# Side-chain replacements in a nanobody directed at ribosomal protein bS20

Target, the bacterial small ribosomal subunit protein bS20: MANIKSAIKRVEVNEKKRVSNSKQLSAMRTEVKRVEKAVEANDTDNAKSLFQSASKHIDKAAQKGIIHQNAANRQKSRLANKINAL

Starting nanobody, numbered sequentially along the chain: QVQLQESGGGLVQAGGSLRLSCAASGHTSDLDATGWFRQAPGKEREFVGAINLYDGSTSYADSVKDRFTISRDNAKNTVYLEMNNLKPEDTAVYYCAADPFKPGNPEQEYAYEYWGQGTQVTVSS

Predicted starting complex, target first:
């Protein structure tokens, strides 16, 4: 009768773009956390340097449509405000 | 450092209504979006709907668009999923998810960093 083992489940996802977007989002999150950790440590010079790198990642994610541009702008302002309050 | 907890699940008759809650705690002022997902037995998890926590705009999967409504209570850091005219195919574990960055595509699970543990909704016929 029907051979269920011959049913081939195809992974529905042709994955290169999803994997690339997921990796870029992970890298962005790592950079944001580095800024926040430097702010918690009151390491102002390091926080400013890391903010430039985080901003670059945030902007690239927005340019690729991984995150919304308004979210990119809000989160950059949030991080800058934390740094300026040191 | 956000924790999410869903509540409000249970057993309901077809045609009935149920409201789920997603309570956020921790650094909740950083959050920009909340999404709802669901997973039926034996199926992959699927998008239900999302809300932008800054401007209140919402989006929904086509299968629930006229029946489900997402709202929020700013004072309680809580997002709600109001489910009306429930059908047996709505039976699933419902998860809320949240992220500091509103996704370009809210349907994609990888776009959300924080996840709750889920609440069961069962719709009997």
């Amino acid at each position: 009768m029907a051979n269920i083992k011959s049913a081939i489940k195809r992974v529905e996802v042709n994955e290169k773009k999803r994997v690339s977007n997921s990796k870029q989002l992970s890298a962005m999150r790592t950079e944001v956390k580095r800024v926040e950790k430097a702010v918690e440590a009151n390491d102002t010079d390091n926080a400013k340097s890391l903010f430039q790198s985080a901003s670059k990642h945030i902007d690239k994610a927005a340019q690729k449509g991984i995150i919304h541009q308004n979210a990119a702008n809000r989160q950059k302002s949030r991080l800058a405000n934390k740094i300026n309050a040191l | 450092q956000v924790q999410l907890q869903e509540s409000g699940g249970g057993l309901v008759q077809a045609g009935g209504s149920l409201r789920l809650s997603c309570a956020a705690s921790g650094h909740t002022s950083d959050l920009d979006a909340t999404g709802w997902f669901r997973q039926a037995p034996g199926k992959e998890r699927e998008f239900v709907g999302a809300i932008n926590l800054y401007d209140g705009s919402t989006s929904y999967a086509d299968s629930v668009k006229d029946r489900f409504t997402i709202s929020r209570d700013n004072a309680k850091n809580t997002v709600y999923l109001e489910m009306n005219n429930l059908k047996p195919e709505d039976t699933a574990v419902y998860y809320c998810a949240a992220d500091p960055f509103k996704p370009g595509n809210p349907e994609q699970e990888y776009a959300y960093e924080y996840w709750g543990q889920g609440t069961q909704v069962t719709v009997s016929s």

All structures and outcomes below are computed rather than measured, and real binding may differ.

## 1. Binder positions 32, 101 and 112

For the variant with D to L at position 32, F to L at 101 and Y to D at 112, binding probably deteriorates sharply relative to the starting design, which remains the incumbent.

In that design, D32 in CDR1 forms a salt bridge with target R74. In CDR3, F101 lies against target M28, V32, I58, I67, A71 and Q75, while Y112 only grazes target R29. The variant has no reliable pose, but leucine can neither pair with an arginine nor, perhaps, fill this largely hydrophobic pocket.

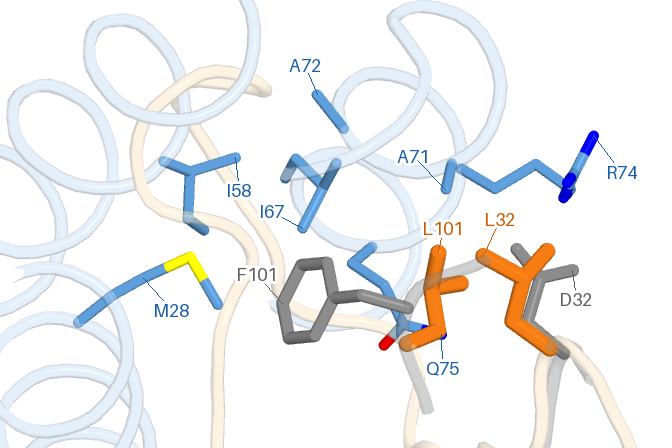
F to L at 101 and D to L at 32 are overlaid on the earlier pose, with old side chains gray, new ones orange and target residues, including M28, I67 and R74, blue. Here and below, any dashes link polar atoms that lie close in one sampled model; the discussion ignores those that don't recur across predictions.

## 2. Binder positions 100 and 102

Once P to L at position 100 and K to Q at 102 are introduced in CDR3, the nanobody is predicted to become a much tighter binder. This variant is the new incumbent.

The contacts do not explain the gain. Position 100 keeps its backbone hydrogen bond to target Q75, and 102 still rests on target H68, bonded backbone to backbone. Removing a proline may relax the loop, and removing a positive charge may suit so basic a target.

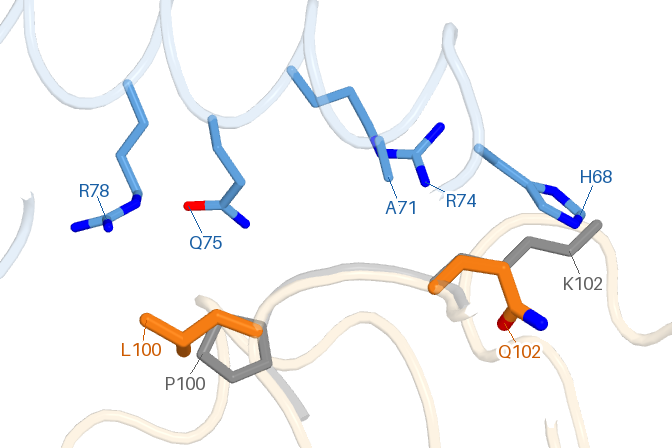
K to Q at 102 and P to L at 100 appear with target H68, R74 and Q75.

## 3. Binder positions 54 and 103

The assessment of Y to F at position 54 with P to H at 103 is a probable large loss in affinity, so the incumbent stands.

Binder Y54 in CDR2 leans on target R74, whereas F54, lacking the hydroxyl, holds no steady contact. In CDR3, P103 makes a backbone hydrogen bond to target H68, which H103 exchanges for packing against target L25. Either change could be responsible.

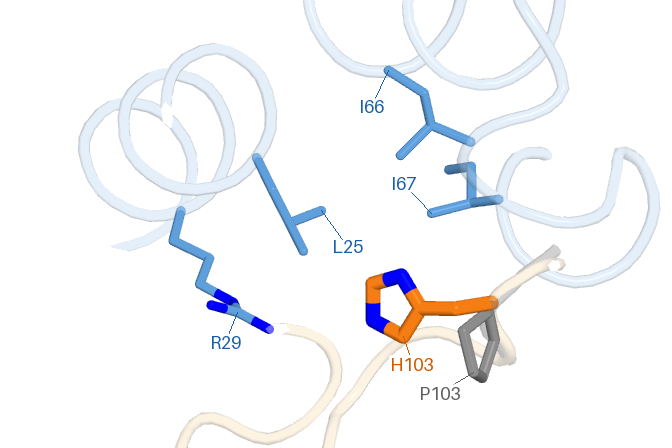
P to H at 103 is shown near target L25, R29, I66 and I67.

## 4. Binder positions 100, 101 and 103

Together, L to T at position 100, F to K at 101 and P to I at 103 amount to a severe predicted downgrade to binding and are discarded.

In the incumbent, the backbones at 100 and 103 bond to target Q75 and H68, flanking the pocket occupied by binder F101. The variant cannot be placed with confidence. Lysine is the likeliest cause, since burying a charge among methionine, valine and isoleucine side chains is costly.

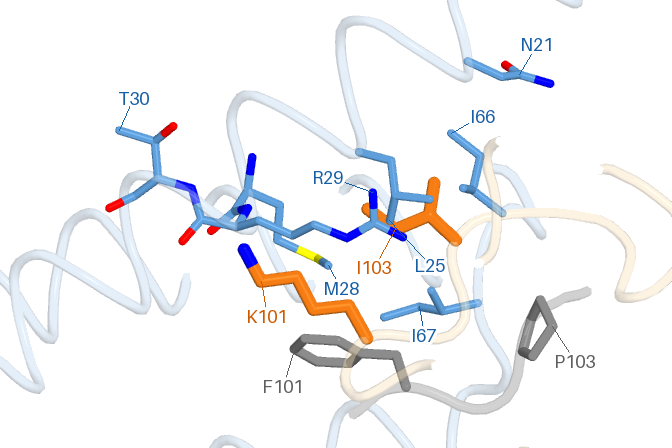
F to K at 101 and P to I at 103 are overlaid on the earlier pose near target L25, M28 and I67.

## 5. Binder positions 54, 103 and 110

Should Y to E at position 54, P to W at 103 and Y to L at 110 be adopted, the target is expected to be held far more weakly. The incumbent is retained.

Binder Y110 in CDR3 spreads across target R18, N21, S22 and L25 on a helix, and its backbone bonds to target R29. No dependable pose emerges for the variant. Losing this ring and the one resting on target R74 plausibly removes support, and tryptophan may crowd the loop.

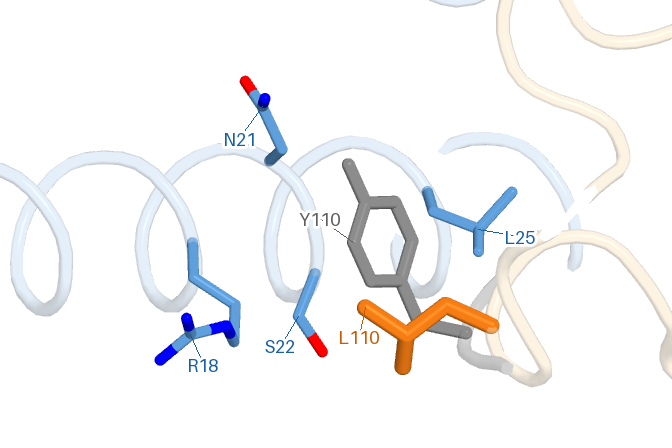
Y to L at 110 is shown with target R18, N21, S22 and L25.

## 6. Binder positions 101, 103 and 112

With F to L at position 101, P to Y at 103 and Y to V at 112, binding probably deteriorates greatly, and the variant is dropped.

The pose is again uncertain. As in step 1, the binder loses both the ring in the hydrophobic pocket and the tyrosine that brushes target R29. The more extensive contacts of F101 make it the stronger suspect, although Y112 may help to shape CDR3.

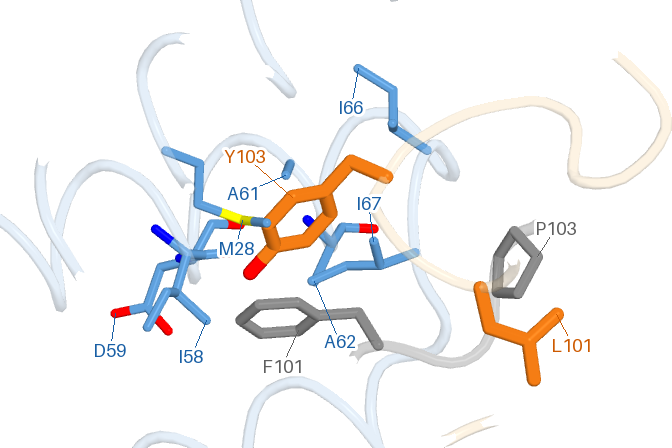
F to L at 101 and P to Y at 103 are overlaid on the earlier pose near target M28, I58 and I67.

## 7. Binder positions 30, 32 and 100

Once D to S at position 30, D to S at 32 and L to Y at 100 are introduced, the nanobody is modelled as a far weaker binder. None is kept.

In the incumbent's CDR1, D30 pairs with target R78 and bonds through its backbone to target Q75, while D32 pairs with target R74. The variant finds no convincing pose. Two serines remove the charge complementing this basic helix, and the bulk of binder Y100 may add to the difficulty.

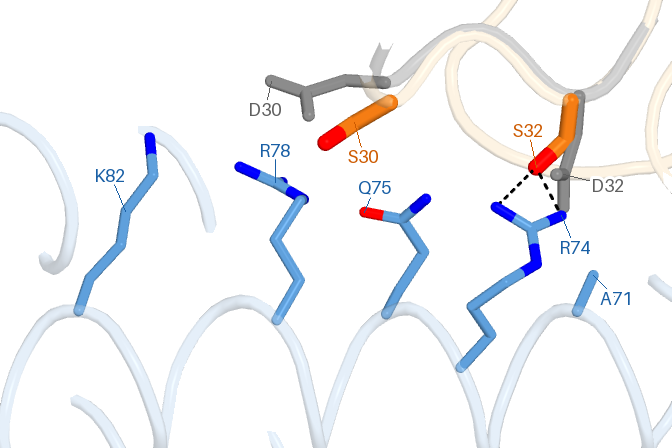
D to S at 30 and at 32 appear with target R74, Q75, R78 and K82.

## 8. Binder positions 30, 102 and 104

For D to S at position 30, Q to N at 102 and G to N at 104, there is probably no real difference in affinity. The incumbent stays.

Binder S30 loses the salt bridge to target R78 but also escapes the like charge of target E36. Binder N102 adds a hydrogen bond to target H68. Where G104 offers only a backbone bond to target I66, N104 also packs along the target loop from G65 to H68 and hydrogen-bonds to it. Gains and losses may cancel, but serine at 30 is evidently tolerable in this combination.

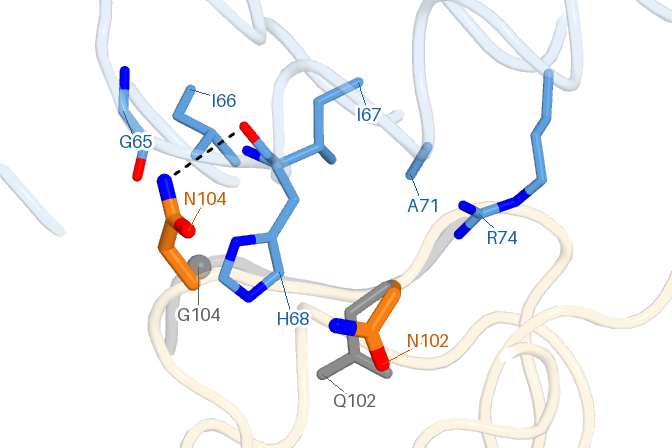
G to N at 104 and Q to N at 102 appear with target G65, I66, I67 and H68.

## 9. Binder positions 104, 105 and 109

The combination of G to M at position 104, N to Q at 105 and E to I at 109, all in CDR3, is a predicted upgrade to binding. It becomes the incumbent.

Binder M104 preserves the backbone bond to target I66 and lays a flexible, nonpolar side chain along target G65, I66, I67 and H68. Positions 105 and 109 make no lasting target contact before or after. Methionine is the most visible explanation, although asparagine covers the same loop in step 8 without net benefit, and indirect effects of the other replacements remain possible.

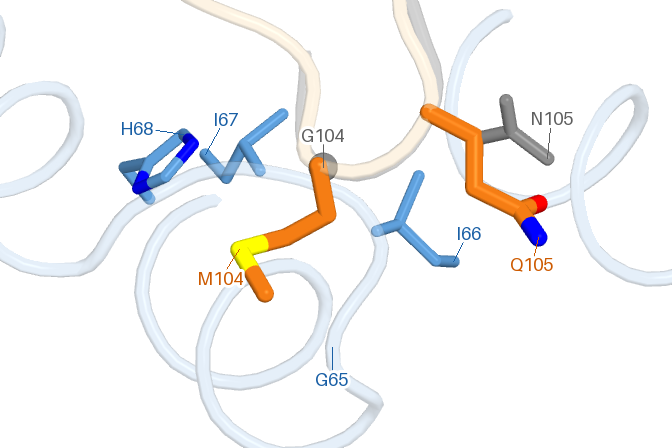
G to M at 104 and N to Q at 105 appear with target G65, I66, I67 and H68.

## 10. Binder positions 103, 106 and 107

Should P to V at position 103, P to A at 106 and E to P at 107 be adopted, the predicted hold on the target weakens greatly. The incumbent is unchanged.

Binder V103 trades the backbone bond to target H68 for hydrophobic contact with target L25. Positions 106 and 107 have no steady target contact in either design. The contacts say little about the size of the loss, which may reflect how rearranged prolines reshape CDR3.

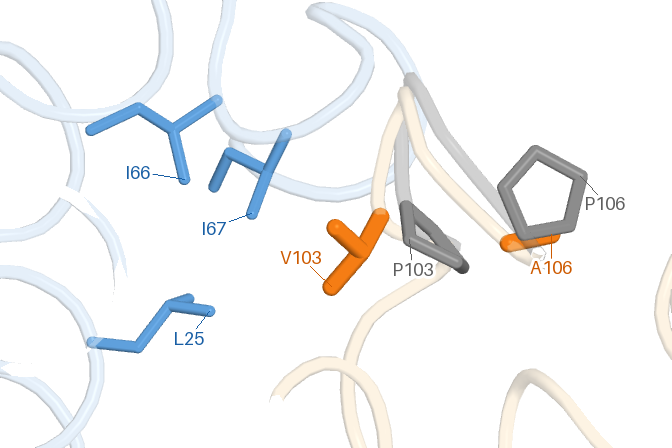
P to V at 103 and P to A at 106 appear with target L25, I66 and I67.

## 11. Binder positions 57, 103 and 107

For the variant with S to D at position 57, P to V at 103 and E to P at 107, binding probably deteriorates, and the incumbent survives.

Binder V103 makes the same trade as in step 10, and position 57 in CDR2 engages the target as neither serine nor aspartate. The milder loss suggests that keeping binder P106 helps, although the added aspartate confounds the comparison.

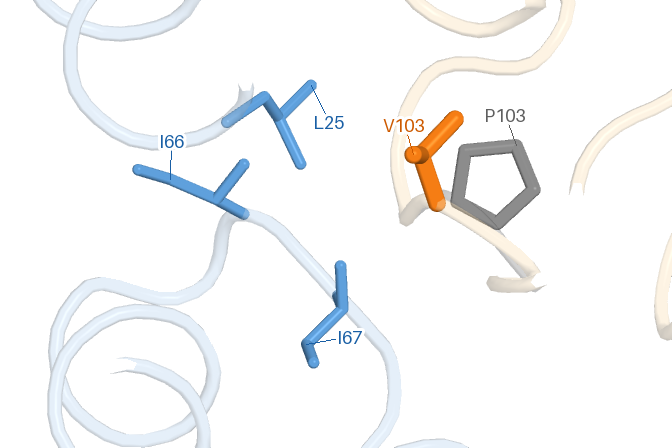
P to V at 103 is shown with target L25, I66 and I67.

## 12. Binder positions 32, 101 and 112

Once D to N at position 32, F to L at 101 and Y to N at 112 are introduced, the nanobody is expected to bind much more weakly. The variant is set aside.

No trustworthy pose results. Asparagine keeps the shape of aspartate but lacks the charge needed for a salt bridge with target R74. Leucine at 101 again accompanies a large loss, but it is always paired with a replacement of binder Y112, so their effects cannot be separated.

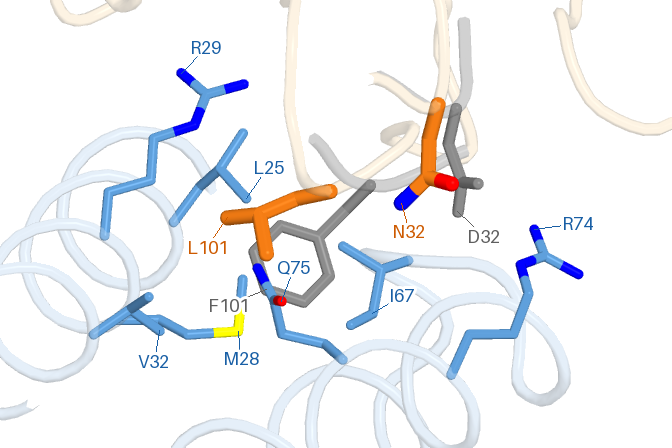
F to L at 101 and D to N at 32 appear with target M28, V32, I67 and R74.

## 13. Binder positions 101, 110 and 112

The assessment of F to I at position 101 with Y to F at both 110 and 112 is a probable loss in affinity. The incumbent remains.

Binder I101 touches target A71 but no longer reaches target V32 or I58. Binder F110 preserves the ring's packing while losing a hydrogen bond to target N21, and F112 still only skims target R29. Backbone bonds to target Q75 and H68 also disappear, although binder E113 gains a salt bridge to target R29. A less completely filled pocket may unsettle the neighboring backbone.

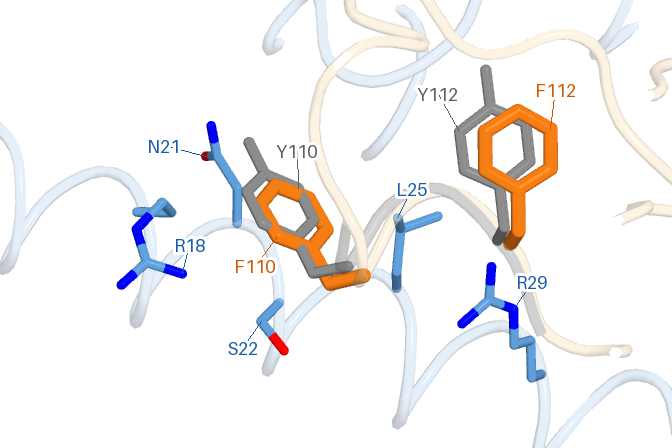
Y to F at 110 and at 112 appear with target R18, N21, S22, L25 and R29.

## 14. Binder positions 32, 103 and 107

Taken together, D to E at position 32, P to V at 103 and E to P at 107 represent a computed upgrade to binding. All three enter the new incumbent.

Whereas binder D32 pairs only with target R74, the longer E32 bridges both R74 and R78 and touches target A71. Binder D30 exchanges its salt bridge with target R78 for a backbone bond, and L100 and F101 gain packing on target Q75 and A72, respectively. Binder V103 again meets target L25, with P107 making no steady contact.

Steps 10 and 11 carry the same replacements at 103 and 107 and fare worse. This points to the reach of glutamate as the advantage, although it is never tested alone.

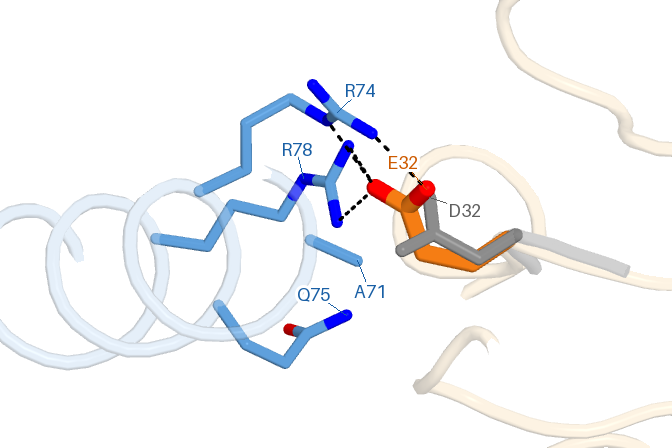
D to E at 32 is shown with target A71, R74, Q75 and R78.

## 15. Binder positions 32, 100 and 110

Should E to R at position 32, L to N at 100 and Y to L at 110 be adopted, the target will probably be held far more weakly. None is carried forward.

The variant's placement is unresolved. Arginine at 32 would face target R74 and R78, turning attraction into repulsion. The other replacements remove the leucine resting on target Q75 and the ring covering target R18, N21, S22 and L25.

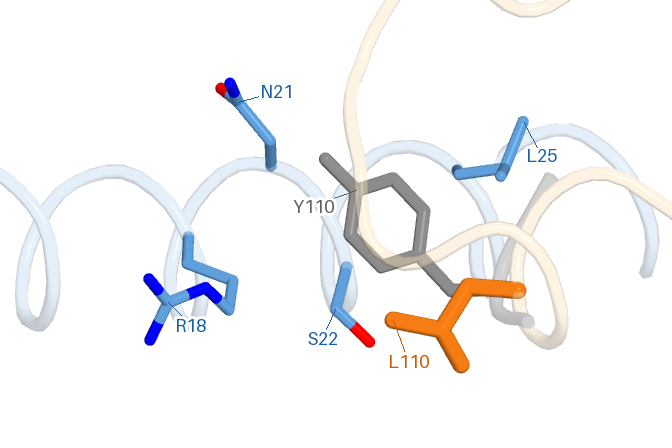
Y to L at 110 is drawn beside target R18, N21, S22 and L25.

## 16. Binder positions 54, 100 and 112

With Y to F at position 54, L to D at 100 and Y to A at 112, binding probably deteriorates severely, leaving the incumbent in place.

There is no credible pose to inspect. Phenylalanine at 54 may give up contact with target R74, as in step 3, and alanine removes the ring near target R29. Aspartate at 100 could be repelled by target E36, a reminder that a basic target does not welcome acids everywhere.

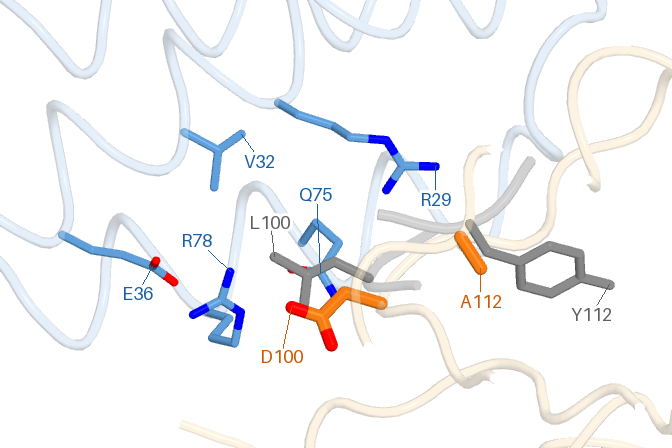
L to D at 100 and Y to A at 112 appear with target R29, E36 and Q75.

## 17. Binder positions 100, 104 and 110

Once L to N at position 100, M to S at 104 and Y to Q at 110 are introduced, the nanobody becomes a much weaker binder in the prediction. The incumbent is kept.

All three positions retain their backbone bonds, to target Q75, I66 and R29 respectively, but lose their packing. Binder F101 also slips away from target V32. Backbone bonds apparently cannot compensate when smaller, polar side chains leave these surfaces uncovered.

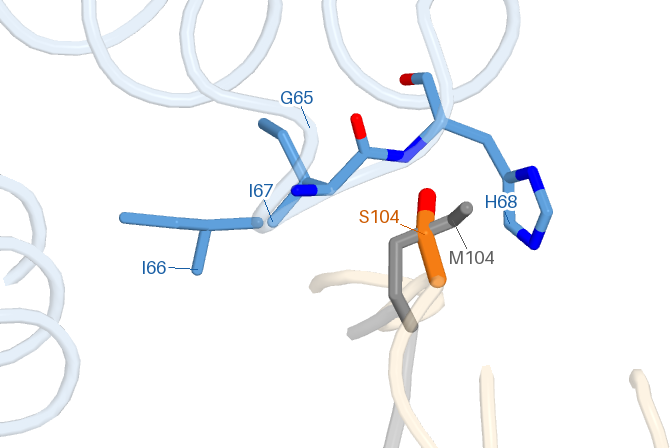
M to S at 104 is shown with target G65, I66, I67 and H68.

## 18. Binder positions 32, 100 and 104

For E to D at position 32, L to K at 100 and M to G at 104, the expectation is a large loss in affinity. The incumbent holds.

Two replacements restore starting residues: binder D32 reaches only target R74, and G104 keeps only its backbone bond. Binder K100 gains a salt bridge with target E36 but stops packing on target Q75, while F101 loses target V32 and A72. The new charge pair evidently does not repay these losses.

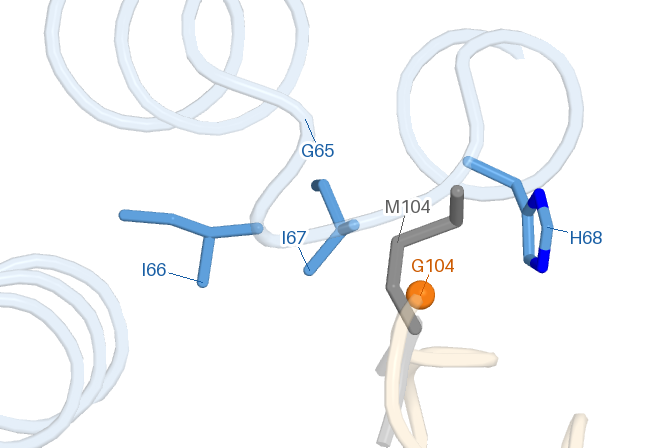
M to G at 104 is shown with target G65, I66, I67 and H68.

## 19. Binder positions 101 and 110

F to M at position 101 with Y to N at 110 constitutes a major predicted downgrade to binding and is not retained.

Binder M101 stays in the pocket but misses target I58 and A72, and N110 keeps only the backbone bond to target R29. In CDR1, D30 regains its salt bridge with target R78 but loses its backbone bonds, and E32 no longer pairs with R78. Removing both rings seems to disturb the interface well beyond their own sites.

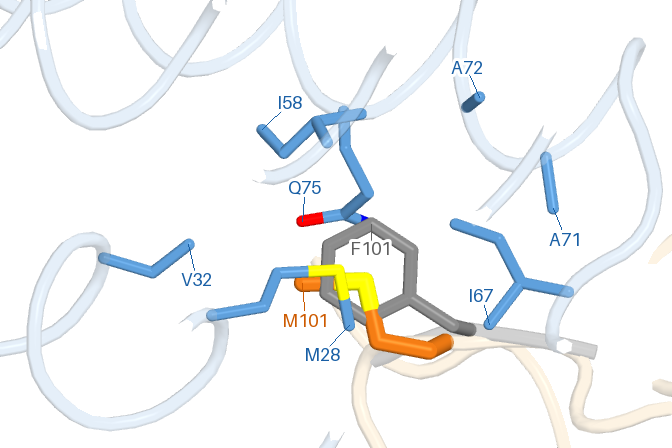
F to M at 101 is shown with target M28, V32, I58, I67 and A72.

## The best design and what bS20 favors

The best design overall is the incumbent from step 14, which accumulates the replacements of steps 2, 9 and 14. It has a confidently modelled interface and is predicted to bind far better than the starting nanobody.

Final sequence: QVQLQESGGGLVQAGGSLRLSCAASGHTSDLEATGWFRQAPGKEREFVGAINLYDGSTSYADSVKDRFTISRDNAKNTVYLEMNNLKPEDTAVYYCAADLFQVMQPPQIYAYEYWGQGTQVTVSS

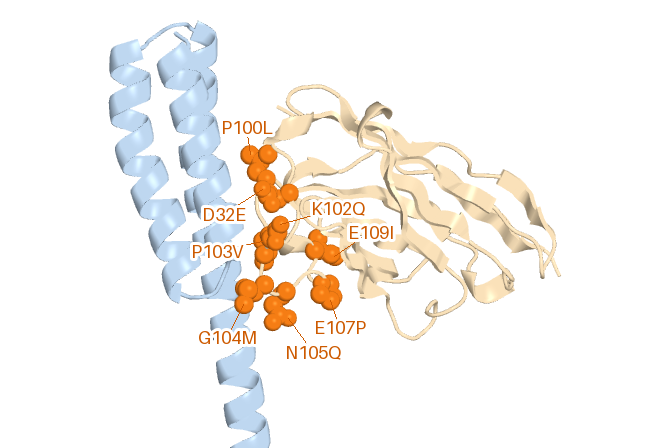
The whole final complex is shown with the target pale blue, the binder pale orange and side chains that differ from the start as orange spheres.

Because replacements always come in groups, preferences at single positions are inferences. The predictions favor two aromatic anchors in CDR3: F101 in the pocket lined by target M28, V32, I58 and I67, and Y110 across target R18, N21, S22 and L25. Around them, they favor nonpolar packing by binder L100 on target Q75 and M104 on the target loop from G65 to H68, with neutral Q102 against target H68. Binder V103 on target L25 is acceptable only in some combinations.

The predictions also favor acids that reach the target's basic residues. Binder E32 spans target R74 and R78, while binder D99 and E113 pair with target R29 and K33. Binder D30 pairs with target K82 in the final design, but its charge appears more dispensable.

The changes to avoid, on these predictions, are removing either anchor ring, neutralizing or reversing the charge at binder position 32, and placing short polar or charged residues at 100. Binder Y54, P106 and Y112 are also best left alone, since every variant altering them fares worse.